Substitutions in a minibinder against a Sphingomonadaceae arylesterase

Target arylesterase sequence: MVIAFGDSLYAGYQLGPKEGLAPQLQAVLAADGVVARVQNAGVSGDTTAAGRQRLSFVLDNAKVKPAVVLLGLGGNDMLRGIDAAQTRANLDAMLAELKKREIPVVLTGMMASPNMGPDYAAKFNPIYPELAAKYDASLYPFILDNVVTNKALMLGDNVHPNAKGVAVMAEALAPLVEEELPGAD

Starting binder sequence: SRREALALVRRYLEEFKRRPPRSSDFVEIFRALRRAGFNKKIVTAFIGSLYFFAKEMFATGGPLDEEAYRAFLRKNYPSLSDDVVERILSLTR

Folding the sequences together gives this model.
Amino acid sequence: MVIAFGDSLYAGYQLGPKEGLAPQLQAVLAADGVVARVQNAGVSGDTTAAGRQRLSFVLDNAKVKPAVVLLGLGGNDMLRGIDAAQTRANLDAMLAELKKREIPVVLTGMMASPNMGPDYAAKFNPIYPELAAKYDASLYPFILDNVVTNKALMLGDNVHPNAKGVAVMAEALAPLVEEELPGAD
Amino acid sequence: SRREALALVRRYLEEFKRRPPRSSDFVEIFRALRRAGFNKKIVTAFIGSLYFFAKEMFATGGPLDEEAYRAFLRKNYPSLSDDVVERILSLTR
């Protein structure tokens, strides 16, 4: 089992039931010969603080220990201007919890919007690579890379990907997930 | 082989002089280095730091070389030990 734990980018905001990240990633894995259930644990609007508060509940209520957790939060922290030190502390705590449970992680990173200024970006952007290294987690550097700049892959709000944009994300993430699943060579 | 994985890295470094890096490029680099036996912690630190370094160099027209990368690591990742920095840099050689 794979748990996709994140915000609206994971939740499938305004998308149909087979169009979100979890179902599309599951389909890509299946096409690659990997049979694994991908559970959607995305919550629209979640900050890292909100994710930290619910992580143990999600993990404790999983019917089987997940083989991999995809962790993707921090975008809402950045959009709300939350102090990057708080975002780092919350992600650190979540990764520590997953490490304690011996659950492999694929961390999907976020980049600060240019309008936040260079000082914020200098504190925010390094969070993901530094924490991935600290906890030996696999890293996808920027979850919206090559999606956010292409209007054909975005919803009308220019914030959330459409179904085709999510397909691009799923195709890009699948190899990292496969490396963490049992039977990886 | 380690030699083949490092050749792939050098090929991507040349590409990043001509276009901005993409996260999918780093998935390929990650897999190649890991399958060649490079340490996961070092590869992860490399992937994360190189993505942002290459992106900045492309945006500014700066040099995509070892000296600039070392300076970038010292400035932006001060918590990395000297040993880790040198191991990261060795992946670009």

All structures and effects on binding here are computed, not measured, and reflect how a structure prediction model judges the interface.

1. The first variant puts phenylalanine in place of Val27, in the binder's second helix, and the modelled interface deteriorates sharply. Valine rests against the target's Tyr140, Pro175 and Leu176, whereas the variant cannot be placed reliably on the target. This hydrophobic patch probably has room for a small branched side chain but not for a ring. The starting design remains the incumbent.

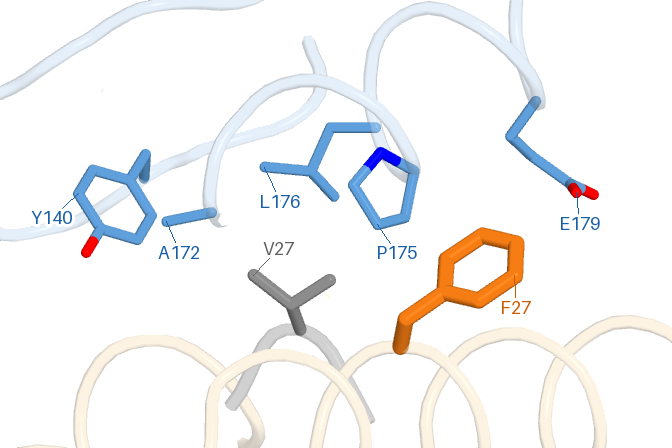
Phenylalanine (orange, new) in place of Val27 (gray, old), with target residues including Tyr140, Pro175 and Leu176 in blue. In every panel, a dashed line is a polar contact in that particular model; the description keeps to bonds found in a majority of the models.

2. With alanine in place of Gly48, in the third helix, the modelled interface deteriorates. Glycine only grazes the target's Pro129 and Leu139, while the added methyl group presses on Pro129. Salt bridges form to the target's Glu178 and Glu179, but the binder's Ser23, Lys40 and Phe52 each lose some packing. Even a methyl may be enough to shift a helix that lies this close. Glycine stays.

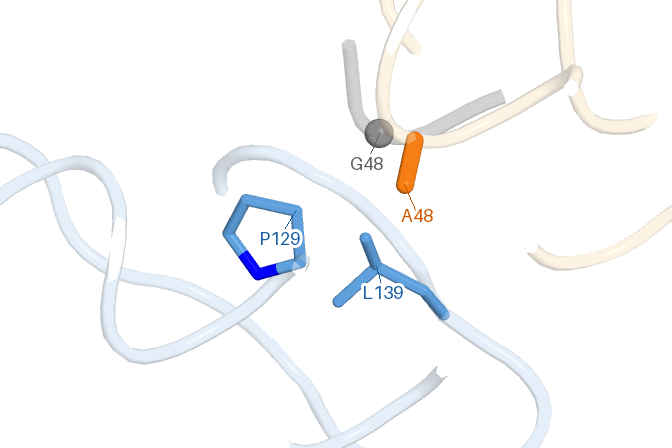
Alanine in place of Gly48, beside the target's Pro129 and Leu139.

3. Glutamate in place of Tyr51, also in the third helix, makes the modelled interface deteriorate severely. Tyrosine lies against the target's Met111, Pro141, Phe142 and Asp145, and hydrogen bonds to Asp145. The variant yields no dependable bound arrangement. A likely reason is that glutamate both removes the ring from a hydrophobic surface and brings a negative charge near the aspartate. The incumbent stands.

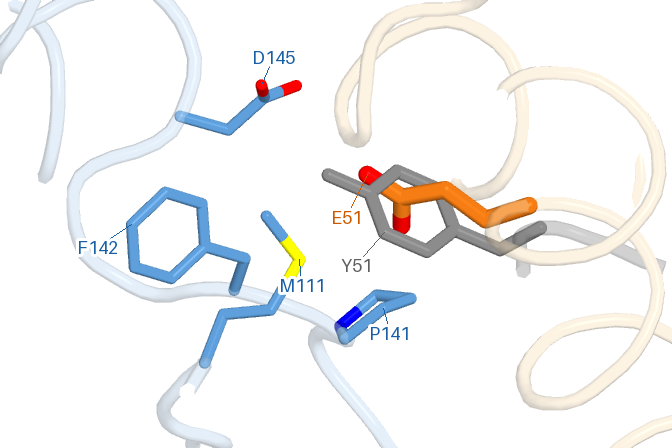
Glutamate in place of Tyr51, with the target's Met111, Pro141, Phe142 and Asp145.

4. One position along, leucine goes in place of Phe52, and the modelled interface improves. Leucine keeps the contacts with the target's Met111, Asn125 and Pro129 and adds Pro126, although the binder's Tyr77 loses touch with Pro129. A smaller, branched hydrophobic group may follow this surface better than a flat ring. This variant becomes the incumbent.

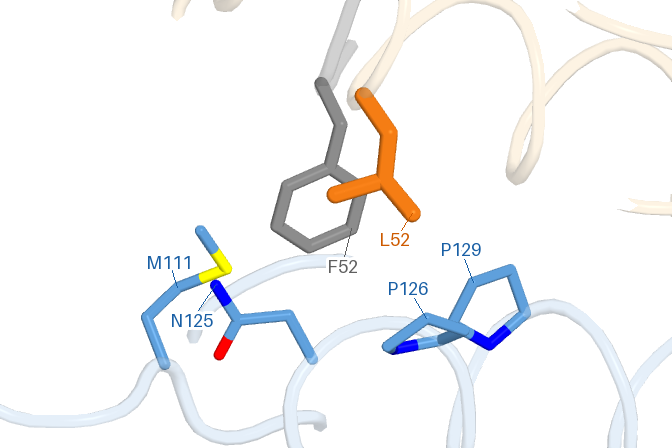
Leucine in place of Phe52, among the target's Met111, Asn125, Pro126 and Pro129.

5. Phenylalanine in place of Tyr77, in the loop after the fourth helix, improves the modelled interface. Tyrosine meets only the target's Glu130, while phenylalanine also covers Pro126 and Pro129. Elsewhere, the binder's Leu52 gives up Pro129 and its Tyr51 gains packing against the target's Asp145. With no hydroxyl needing water or a polar partner, the ring presumably settles more easily onto the prolines. The substitution is kept.

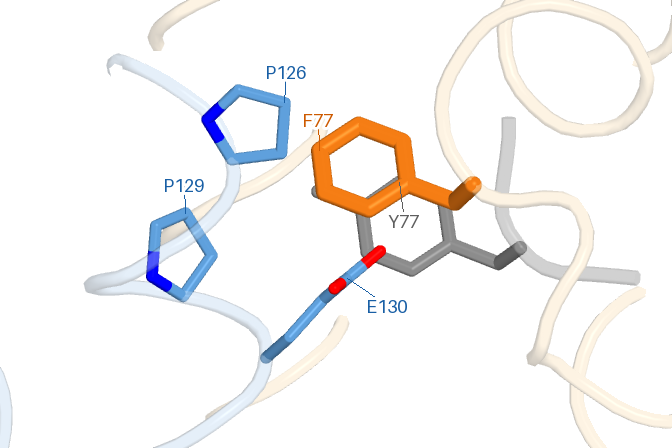
Phenylalanine in place of Tyr77, next to the target's Pro126, Pro129 and Glu130.

6. When tyrosine stands in place of Leu52, the modelled interface deteriorates. Tyrosine retains leucine's contacts with the target's Met111 and Asn125, reaches Pro129 and hydrogen bonds to the Asn125 backbone, so the contacts alone do not explain the decline. Both aromatic residues tried here trail leucine, which suggests that a ring fits awkwardly. Leucine remains.

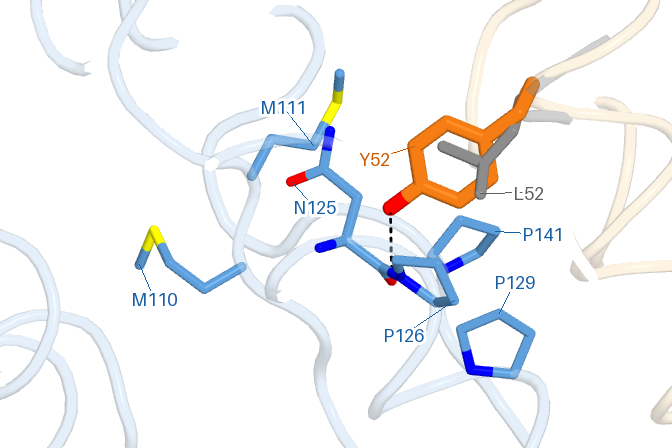
Tyrosine in place of Leu52, with target residues including Met111, Asn125 and Pro129.

7. Histidine in place of Arg22, in the loop before the second helix, leaves the modelled interface about the same. Both residues touch the target's Asn146, and histidine adds a hydrogen bond to it. That bond may merely replace one with water. The incumbent keeps arginine.

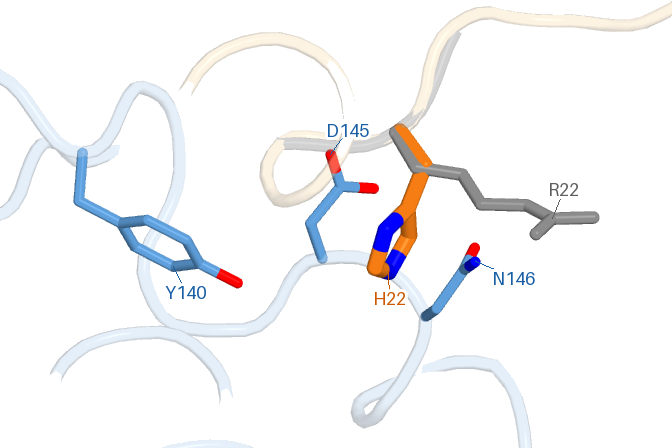
Histidine in place of Arg22, near the target's Tyr140, Asp145 and Asn146.

8. This variant carries phenylalanine in place of Ser23, in the second helix. The modelled interface deteriorates drastically. Serine nestles against the target's Tyr140, Pro141 and Asp145, hydrogen bonds to the Phe142 backbone, and bonds to Asp145 through both its side chain and its backbone. With phenylalanine, no trustworthy placement emerges. The ring cannot supply the hydroxyl's hydrogen bonds and is probably far too large for the site. Serine is retained.

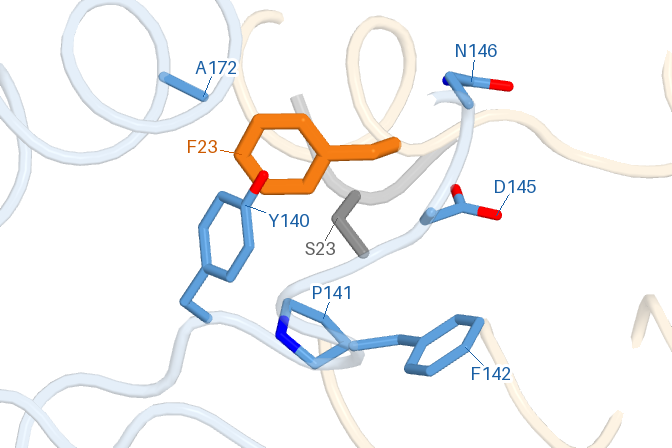
Phenylalanine in place of Ser23, with target residues including Tyr140, Pro141, Phe142 and Asp145.

9. With tyrosine in place of Lys41, in the third helix, the modelled interface holds steady. In the incumbent, lysine only brushes the target's Ala133 and Asp136. Tyrosine makes firmer contact with Ala133, but apparently covers too little surface to matter. The substitution is not carried forward.

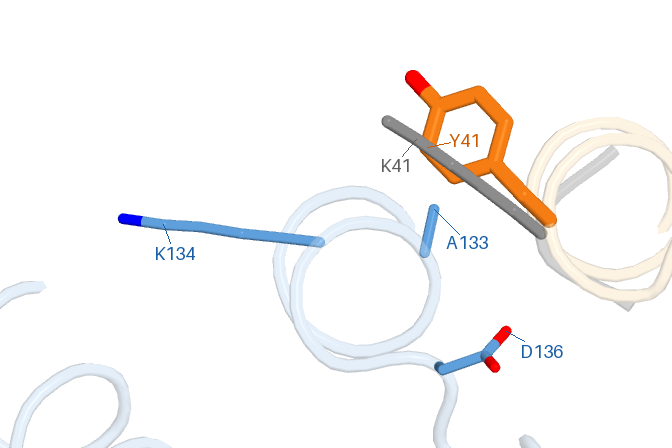
Tyrosine in place of Lys41, alongside the target's Ala133, Lys134 and Asp136.

10. Isoleucine in place of Ser24, in the second helix, makes little difference to the modelled interface. Serine skims the target's Tyr140, and isoleucine finds no lasting partner. The binder's Lys40 and Ile47 gain contact with the target's Ala137 and Pro141 respectively, while its Arg22 and Ser23 lose some packing. These shifts may cancel out. The incumbent is unchanged.

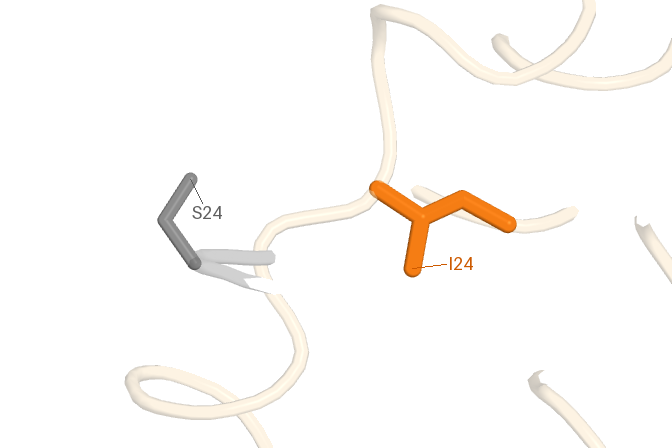
Isoleucine in place of Ser24, with the old binder overlaid on the new pose and no target residue near enough to draw.

11. Leucine goes in place of Arg31, further along the second helix, and the modelled interface improves. Arginine lies against the target's Pro175 and Glu179 and forms a salt bridge with the latter. Leucine touches the same residues without the bridge, and the binder's Ile47 gains contact with the target's Leu139. Compact nonpolar packing seems to be worth more here than the charge pair, perhaps because the binder's Arg35 can also pair with Glu179. The variant is the new incumbent.

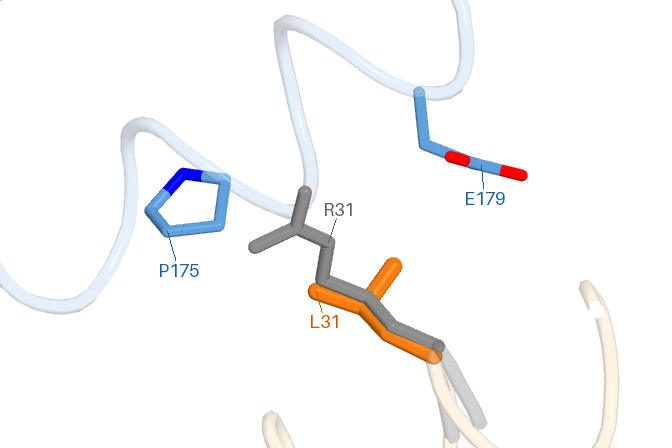
Leucine in place of Arg31, beside the target's Pro175 and Glu179.

12. Two substitutions come together: leucine in place of Ala45 in the third helix, and tyrosine in place of Asn76 in the fourth. The modelled interface improves. Leucine sits against the target's Ala133, which alanine hardly reaches. Tyrosine exchanges asparagine's faint contact with the target's Pro126 for a firmer one with Ala122. The binder's Lys55 also gains a salt bridge to the target's Asp145, while its Thr44 loses a hydrogen bond to the backbone of the target's Ala137. Covering the target's alanines with larger side chains plausibly helps, though neither substitution can be credited separately. Both join the incumbent.

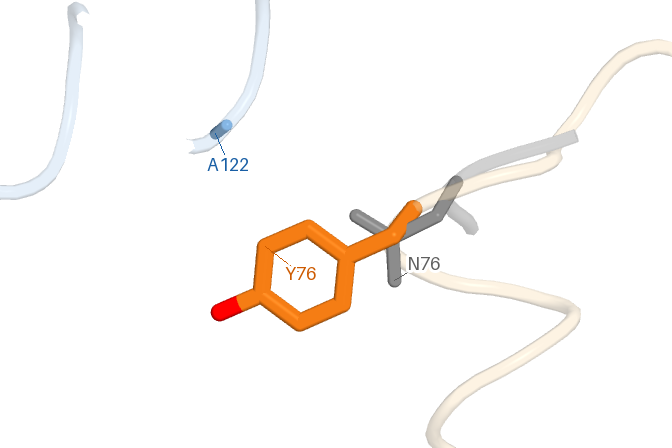
Tyrosine in place of Asn76, with the target's Ala122.

13. With tyrosine in place of Ser24 and methionine in place of Gly48, the modelled interface deteriorates steeply. Tyrosine reaches the target's Ala172. Methionine meets the target's Pro129, Leu139 and Pro141, where glycine makes almost no contact. The binder's Lys41 and Thr44 gain some packing, but Lys41 loses its hydrogen bonds to the backbone of the target's Ala133 and Lys134, along with its packing against Asp136. Methionine may be wedging the third helix out of position, although this variant alone cannot separate the substitutions. Neither is kept.

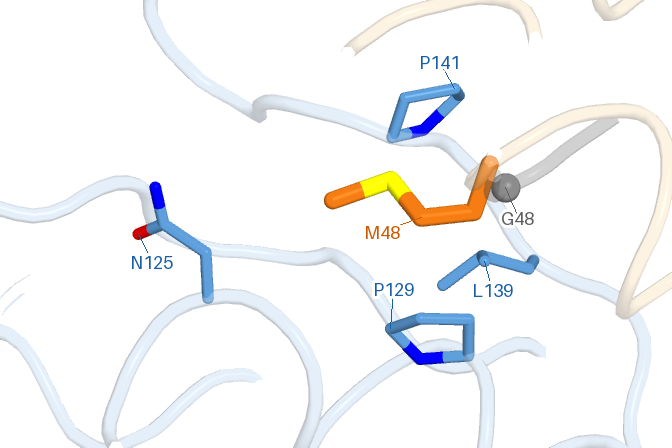
Methionine in place of Gly48, among the target's Asn125, Pro129, Leu139 and Pro141.

14. Tryptophan in place of Phe16, in the first helix, leaves the modelled interface essentially unchanged. Neither ring makes sustained contact with the target, which probably accounts for the tolerance. The binder's Lys55 slips away from the target's Met111 at no evident cost. Phenylalanine stays.

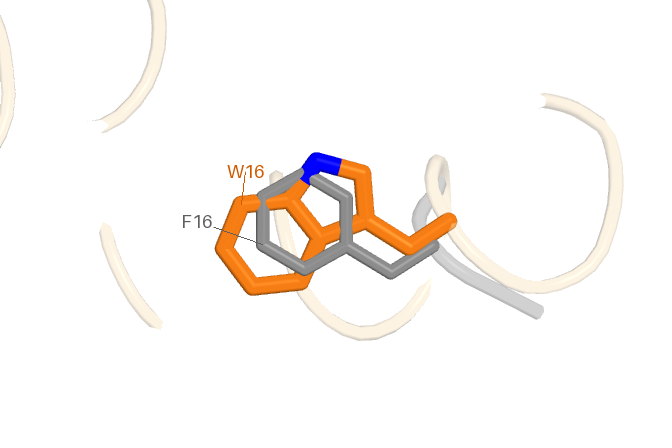
Tryptophan in place of Phe16, with no target residue close enough to show.

15. Tyrosine in place of Ser24, this time alone, has no appreciable effect on the modelled interface. Serine's glancing contacts with the target's Tyr140 and Asn146 give way to packing against Ala172. This points to methionine at binder position 48 as the likely cause of the decline in variant 13, in line with the smaller penalty for alanine there. The incumbent stands.

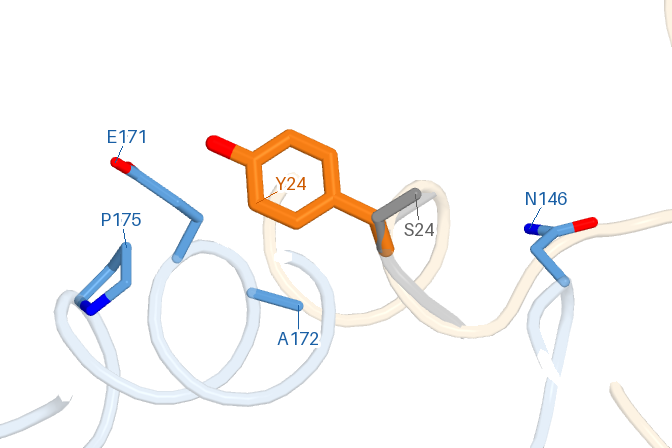
Tyrosine in place of Ser24, near the target's Asn146, Glu171, Ala172 and Pro175.

16. This variant combines glutamate in place of Arg22 with asparagine in place of Ile47, and the modelled interface stays level. In the loop, glutamate keeps contact with the target's Asn146 and adds a hydrogen bond, as histidine does. In the third helix, asparagine loses isoleucine's now marginal contact with the target's Leu139. Unless their effects offset each other, neither the charge at binder position 22 nor the hydrophobic group at 47 seems important. Both substitutions are set aside.

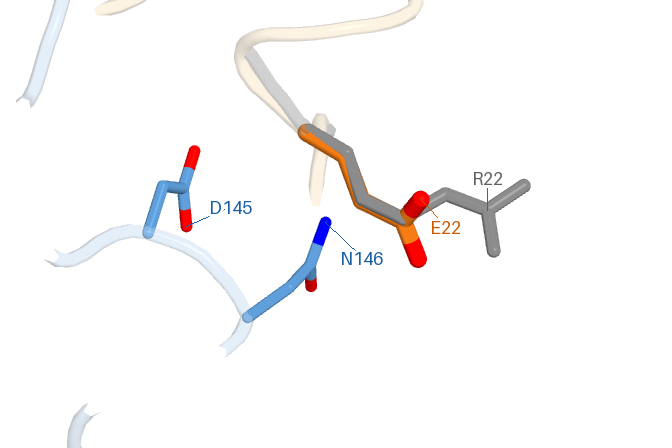
Glutamate in place of Arg22, beside the target's Asp145 and Asn146.

17. With glutamine in place of Phe26, in the second helix, the modelled interface is much as before. Either side chain leans on the target's Pro141, so that contact appears not to need a ring. The salt bridge between the binder's Lys55 and the target's Asp145 disappears without a clear penalty. The incumbent keeps phenylalanine.

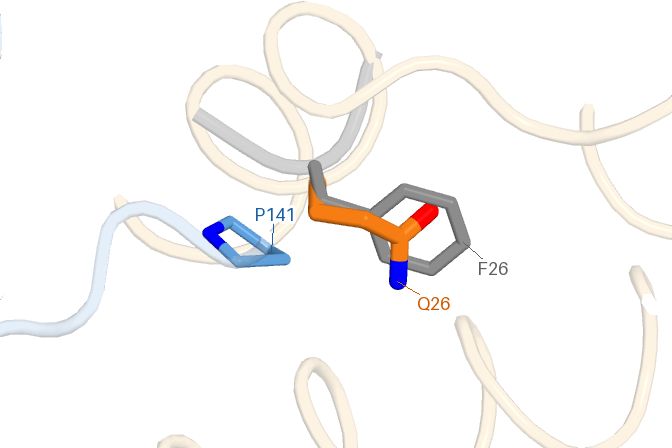
Glutamine in place of Phe26, next to the target's Pro141.

The best design overall is variant 12, which carries Leu31, Leu45, Leu52, Tyr76 and Phe77. Its modelled interface improves greatly on that of the starting design and is predicted with confidence.

Final binder sequence: SRREALALVRRYLEEFKRRPPRSSDFVEIFLALRRAGFNKKIVTLFIGSLYLFAKEMFATGGPLDEEAYRAFLRKYFPSLSDDVVERILSLTR

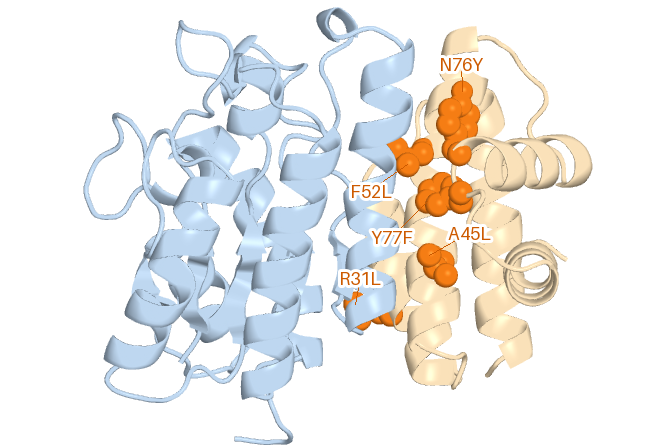
The whole final complex, with the target in pale blue, the binder in pale orange and the side chains that differ from the start as orange spheres.

Against this target, the predictions favor a binder whose second and third helices fit closely. The binder's Ser23 supplies a small hydrogen-bonding side chain beside the target's Phe142 and Asp145, and its Tyr51 offers the same region a ring and a hydroxyl. A compact hydrophobic residue such as valine at binder position 27 suits the target's Tyr140 and Leu176, and glycine at 48 appears to leave room for the target's Pro129. The binder's Arg35, Lys40 and Lys41 form modelled salt bridges with the target's Glu179, Glu180 and Asp136 respectively, though no variant shows these to be essential.

Around this core, the predictions favor nonpolar packing: leucine at binder position 31 against the target's Pro175, leucine at 52 against its Met111 and Asn125, and phenylalanine at 77 over its Pro126 and Pro129. The binder's Leu45 and Tyr76, tested only as a pair, extend coverage to the target's Ala133 and Ala122. Binder positions 16, 22, 24, 26, 41 and 47 tolerate the substitutions tried without gaining from them. The predictions argue against bulky rings at 23 and 27, an acidic residue at 51, aromatics at 52 and anything larger than glycine at 48, even where the larger side chain adds contacts.